How can a small protein grip a surface where oily and aromatic side chains lie among positively charged lysines? That is the problem posed by this site on an acetyltransferase from Bacteroidales: nonpolar groups favor burial, while charges need water or a partner.

Target sequence: MKLSRIKKLIFLHLQHLPMKSRGWRPTLCKWGGVNIKCPKKTFIGEDVIFDTNYPEDIVIEEGVRLTVGVRIVTHFMNPKTGSYDRGQVHVGKGAYIGMGTMVVKPVTIGEGAIVGAGAIVTKDIPSNEVWAGNPARFIRKR

Starting binder, a 63-residue helical minibinder: MKKEKEIERKAKLFRIFDYEELEKLAKAVAEFAKETDDPYEKKMTLFFLKQVLEIMEEKAKNN

Folding the sequences together gives this model.
Amino acid sequence: MKLSRIKKLIFLHLQHLPMKSRGWRPTLCKWGGVNIKCPKKTFIGEDVIFDTNYPEDIVIEEGVRLTVGVRIVTHFMNPKTGSYDRGQVHVGKGAYIGMGTMVVKPVTIGEGAIVGAGAIVTKDIPSNEVWAGNPARFIRKR
Amino acid sequence: MKKEKEIERKAKLFRIFDYEELEKLAKAVAEFAKETDDPYEKKMTLFFLKQVLEIMEEKAKNN
């Protein structure tokens, strides 16, 4: 379905309704412009917030779990110019993103990675690693 | 119910969608209703579908 920007924003607003976290909410987010590869195999918890300016810069592979309150930003104001920079956030297959995590830089979160609750992600996270904290740092291999 | 009233209120935003877009949305929502085993999720999904179908009917009457 090709949608205008305002119609996509409606879906990004409506995904906050008390909807089924697997399949249903991810489908609303996909219609809202988030690049969700397989909504039926994606979990998006309540209060997850995606960047509304450039939702297509957020790529979510199958098997990903974005738990309650995760926030993903893909545009950044350059304080010297006042212009916005864009960057992609890519969440690899099967990655688990703990509740309340904020992704605040363009990063790749590798396949099977685990991000601890409340983390502030500023760097790429390799596949099958566990990272946590503010800023998120390596804890262990899975 | 509080959640039903929220759905009803927010569903009014679909009035800016055209009939074909609403038809595609309604089909997808109906599929979710068939696939869910949870009675509460099914009830809420069908209530959402009802709101979409009512707006589709309104658009058909105005054409």

Every structure and binding outcome here is an in silico prediction from a model of the interface, not a measurement. Each variant carries mutations in the binder and is compared with the template, the best design so far.

How would you categorise I7G with E35F: affinity-enhancing, affinity-reducing or affinity-neutral?

Prediction: Affinity-reducing. In the template, I7 in helix 1 rests against target L17, and E35 in helix 2 forms a salt bridge with target K40. Glycine removes a side chain and tends to loosen helices, while phenylalanine cannot pair with a charge. Either could hurt, but the variant cannot be placed reliably on the target. The template stays.

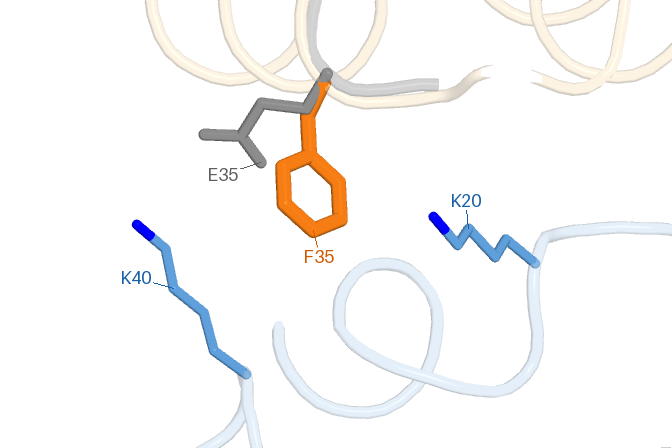
E35F laid onto the template's pose near target K20 and K40, with the old side chain gray, the new one orange and target residues blue. Each close-up shows one of several predicted models, with close polar atoms joined by dashes; the text follows the consensus of the predictions, so the two can differ.

In your opinion, do K10R, L13E and E21D push affinity up or down?

Prediction: Down, so none is kept. Binder K10 hydrogen-bonds to target H13, binder L13 covers target I10, and E21 in helix 2 makes a salt bridge with target K7. The new binding geometry is uncertain. Putting a charge against isoleucine is a plausible cost, though the mutations cannot be separated.

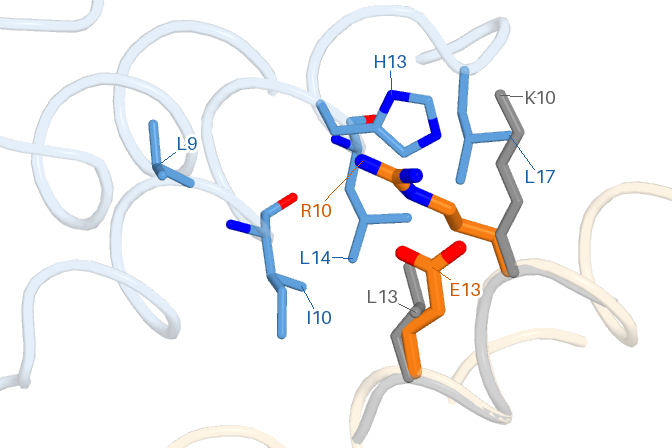
K10R and L13E overlaid on the template's pose, with target L9, I10, H13, L14 and L17.

Is R15K with D18E a gain-of-affinity change?

Prediction: No, affinity is about the same. Both mutations preserve charge. Position 15 in helix 1 has no lasting target contact with either side chain, and loop position 18 only grazes target K7 before and after. The template is unchanged.

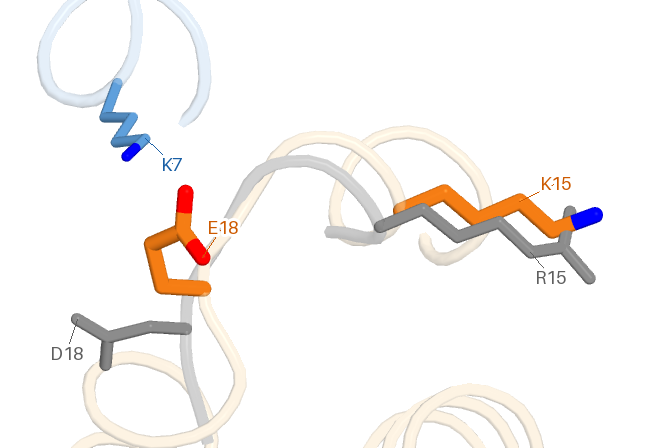
D18E and R15K, shown with target K7.

Are E21D, A28S and E41V together neutral for binding?

Prediction: No, they are detrimental and are dropped. Binder E21 lies along target M1, L3 and K7, binder A28 meets target W31, and E41 in helix 3 touches target K20. The shorter aspartate might reach its lysine less well, and valine removes a charge beside another, but without a dependable pose this is conjecture.

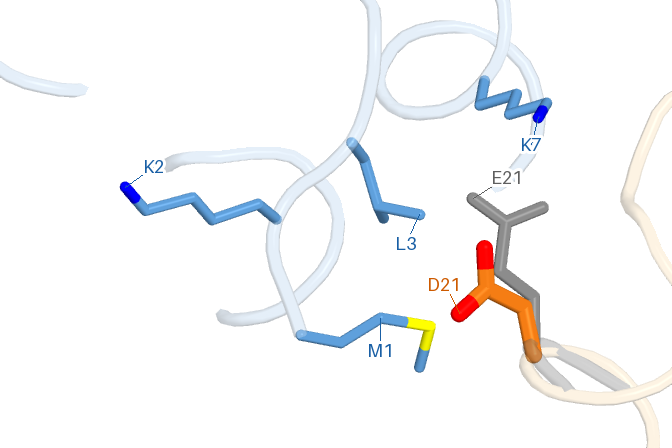
E21D overlaid on the template's pose, with target M1, K2, L3 and K7.

Which describes E41D: enhancing, reducing or neutral for affinity?

Prediction: Affinity-neutral. Aspartate sits against target K20 as glutamate does, suggesting that this spot tolerates a shorter acid. The template keeps E41.

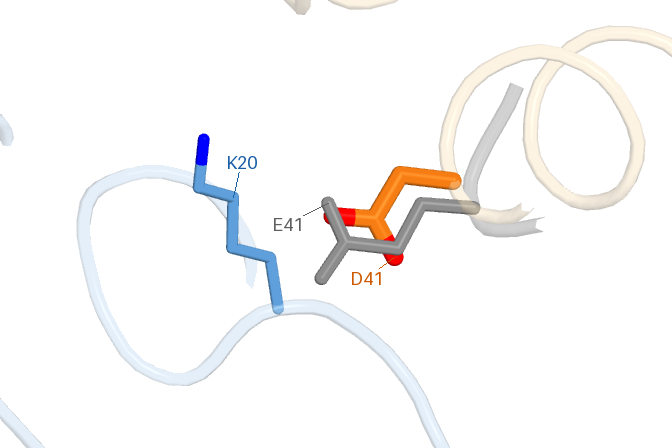
E41D beside target K20.

Which way do you expect K3D with T45F to move affinity?

Prediction: Up, by a large margin. T45 in helix 3 only brushes target W24, whereas F45 nestles against target M19, K20 and W24. Binder I7 also gains target M19, while position 3 in helix 1 loosens its contact with target P18. A ring filling a largely nonpolar space is the likelier cause, although neither mutation is tested alone. Both enter the template.

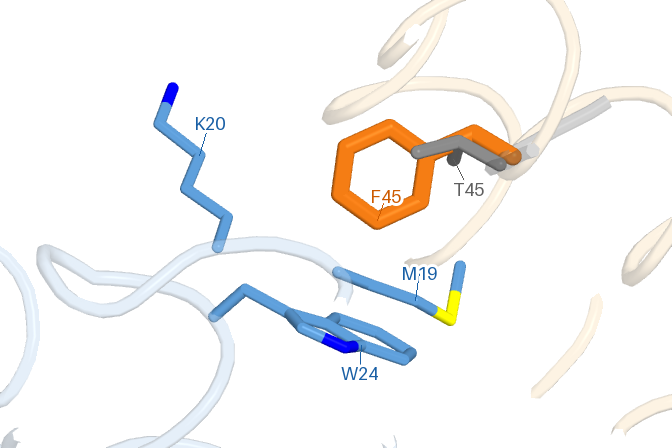
T45F with target M19, K20 and W24.

Do E21D, F45K and F48L bring a gain in affinity?

Prediction: No, they reduce it greatly. In the template, F45 and its helix 3 neighbor F48 both cover target M19 and W24. The variant removes both rings, introduces a charge and shortens the acid paired with target K7. No trustworthy pose emerges to show which matters most, and the template stands.

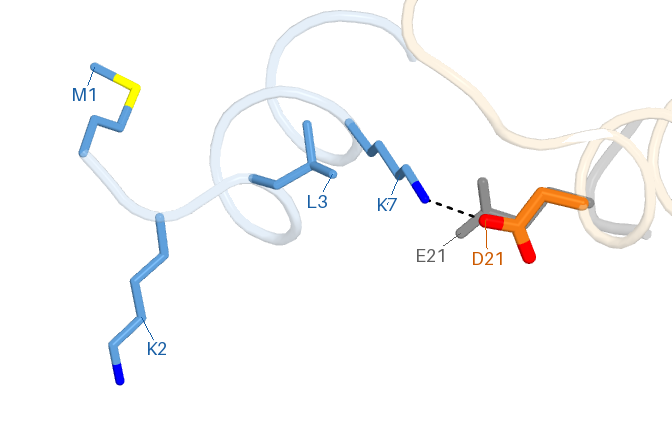
E21D with target M1, K2, L3 and K7.

As far as binding goes, is the combination of K10R, I16F and F48H neutral?

Prediction: No, it is strongly detrimental. Binder K10 lies across target H13, L14 and L17, and binder I16 fits against target I6, K7 and I10. Bulkier replacements may crowd this target helix, and histidine brings polarity toward target M19 and W24. The variant's own contacts are unresolved, and it is set aside.

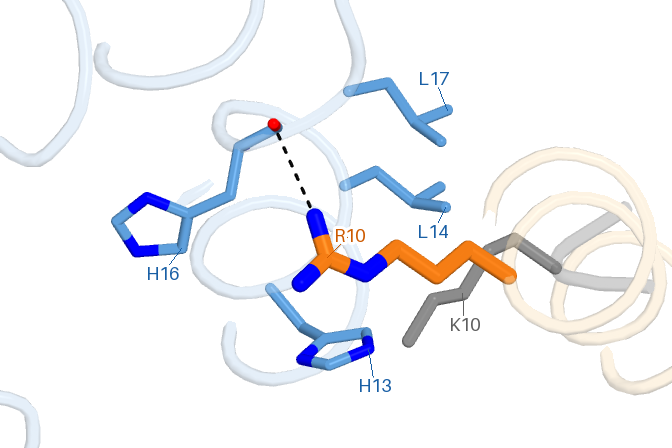
K10R with target H13, L14, H16 and L17.

Would you class M44N as affinity-enhancing, affinity-reducing or affinity-neutral?

Prediction: Affinity-enhancing. This helix 3 position touches target M19 with either side chain, and elsewhere binder K10 loses its hydrogen bond to target H13. The contacts do not explain the improvement. N44 joins the template.

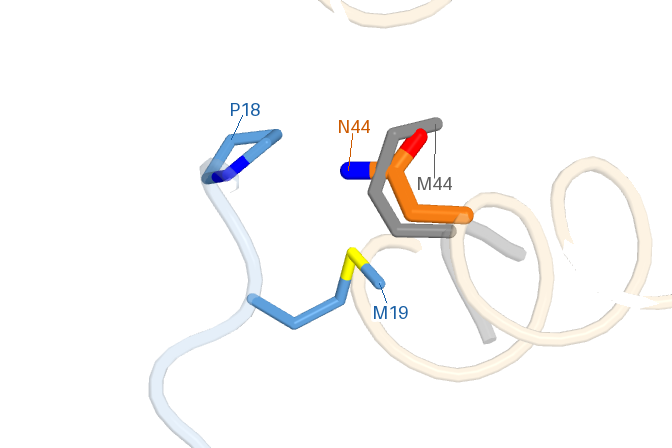
M44N near target P18 and M19.

What is your view of D3I: does affinity rise or fall?

Prediction: It rises, and I3 is carried forward. Both side chains contact target P18, but isoleucine is plausibly a better match for proline's nonpolar ring. Nearby contacts also shift: binder K10 regains its hydrogen bond to target H13 and binder F45 regains target K20, while a few others lapse, including binder I7 against target P18.

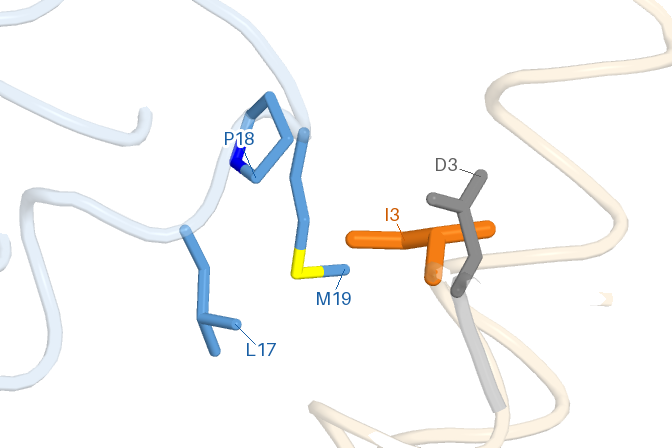
D3I with target L17, P18 and M19.

Is the set E6K, K10R and I16Y a gain-of-affinity change?

Prediction: No, affinity falls sharply. Binder K6 skims target L17 and P18, and R10 preserves the contacts of K10. Binder Y16 keeps target I10 but loses target I6 and K7, and binder E21 slips off target M1. Reversing a charge to positive may be unwelcome at a lysine-rich site, or the larger side chains may fit poorly. None is retained.

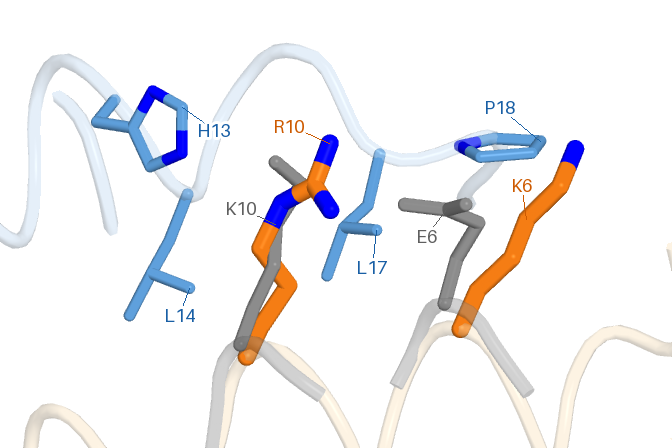
K10R and E6K with target H13, L14, L17 and P18.

Is binding indifferent to E21D, N44M and F45D?

Prediction: No, it suffers greatly, and the template holds. The variant has no well-defined placement. It shortens the partner of target K7, undoes the favorable asparagine near target M19, and swaps the ring against target M19, K20 and W24 for a small acid that is probably costly to bury.

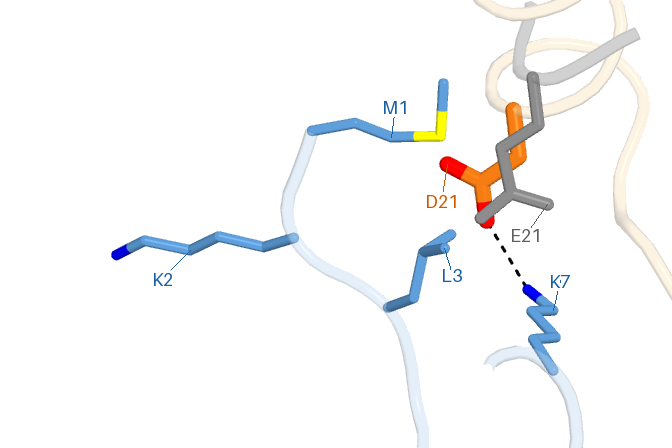
E21D shown with target M1, K2, L3 and K7.

Where does F45I belong: enhancing, reducing or neutral for affinity?

Prediction: Affinity-reducing. Isoleucine still meets target M19 and W24 but no longer reaches target K20, and binder E21 loses target L3. New contacts, including a hydrogen bond from binder T36 to target K20, do not compensate. This single mutation suggests that the ring's size and shape matter beyond being nonpolar. F45 stays.

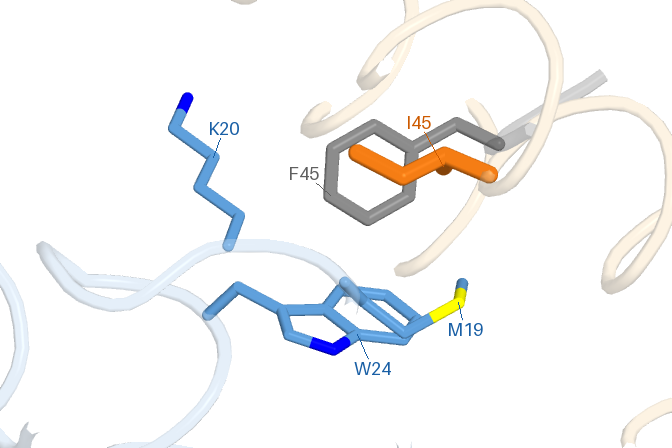
F45I with target M19, K20 and W24.

Would you say F14L, L25I and A28T send affinity up or down?

Prediction: Up. In helix 1, the new leucine keeps target L14 but gives up target F11. In helix 2, I25 picks up that ring while holding target W31, which binder T28 touches as alanine does. Binder I7 and F48 gain target L17, and F48 leaves target W24. The nonpolar face may settle more comfortably, though no single mutation can be credited. All three enter the template.

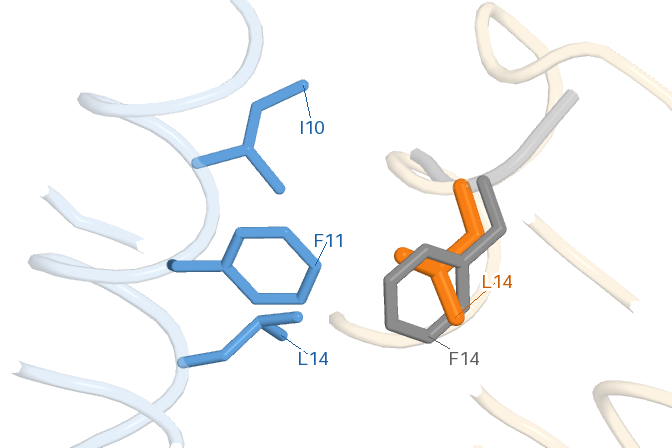
F14L with target I10, F11 and L14.

Is F48L a gain-of-affinity substitution?

Prediction: No, affinity is essentially unchanged. Phenylalanine contacts target L17 and M19, while leucine contacts target M19 and W24. One nonpolar contact seems to substitute for another, so a ring looks optional here. The template keeps F48.

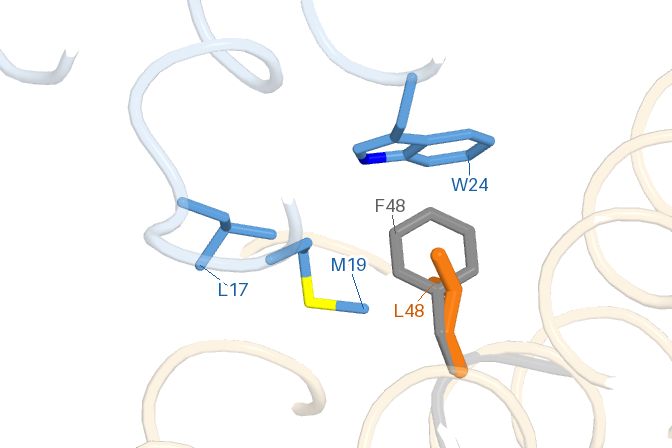
F48L with target L17, M19 and W24.

Do L13F, K24H and F48V add up to a neutral change?

Prediction: Yes, about neutral. Binder F13 adds target H13 to the existing contact with target I10, and H24 in helix 2 adds target W31 while keeping target M1. Binder V48 retains only target M19. Gains and losses may cancel, or each may be small. The template remains.

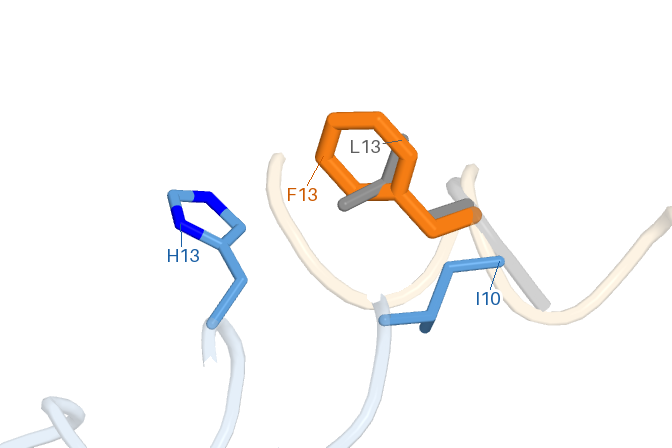
L13F beside target I10 and H13.

How would you label the effect of I16L on affinity: enhancing, reducing or neutral?

Prediction: Affinity-neutral, so I16 stays. Leucine keeps target I10 but loses target I6 and K7, while binder F32 gains target K40. Tyrosine at position 16 loses the same contacts, so that loss alone probably does not explain the poor showing of the variant containing I16Y.

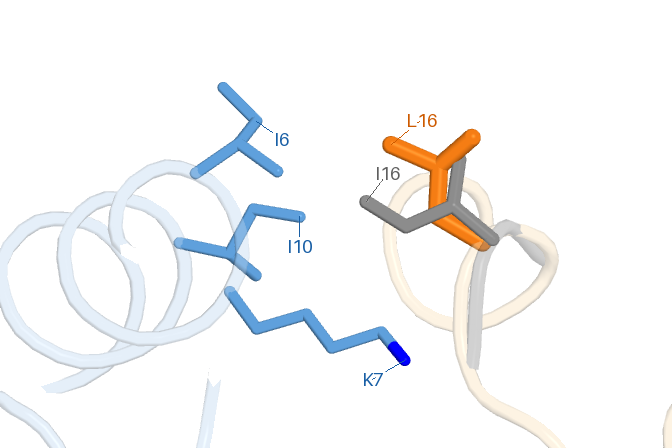
I16L with target I6, K7 and I10.

The best design overall carries K3I, F14L, L25I, A28T, M44N and T45F. It has a confidently modelled interface and is predicted to bind far better than the starting binder.

Final sequence: MKIEKEIERKAKLLRIFDYEELEKIAKTVAEFAKETDDPYEKKNFLFFLKQVLEIMEEKAKNN

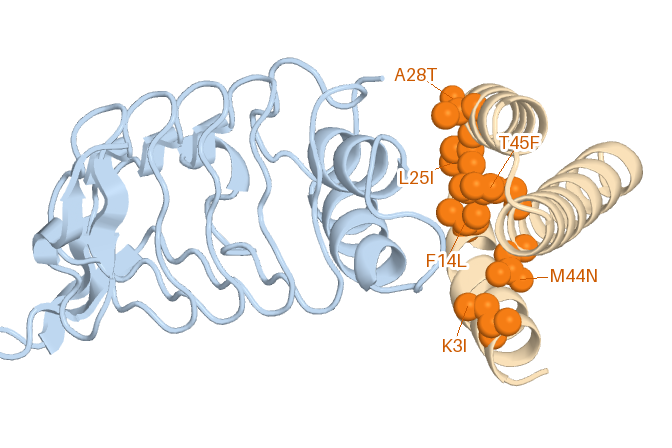
The final complex, with the target pale blue, the binder pale orange and side chains that differ from the start as orange spheres.

The predictions favor a broad nonpolar face with acids beside the target's lysines. The clearest preference is for phenylalanine at binder position 45, against target M19, K20 and W24. Isoleucine does worse there, and charged replacements occur only in much poorer variants. Isoleucine is preferred to aspartate at position 3, beside target P18, and asparagine to methionine at 44, for unclear reasons. Binder L14, I25 and T28 are favored as a group over target L14, F11 and W31.

Binder I7, L13, F17, V29 and F32 supply further nonpolar contacts, and positions 16 and 48 both accept leucine. Among the polar contacts, binder K10 hydrogen-bonds to target H13, binder E21 pairs with target K7, and either acid at 41 suits target K20. E21D and K10R are best avoided, since every variant containing either is predicted to bind less well, although neither is tested alone. The same caution applies, on thinner evidence, to glycine at 7, an acid at 13 and aromatic rings at 16.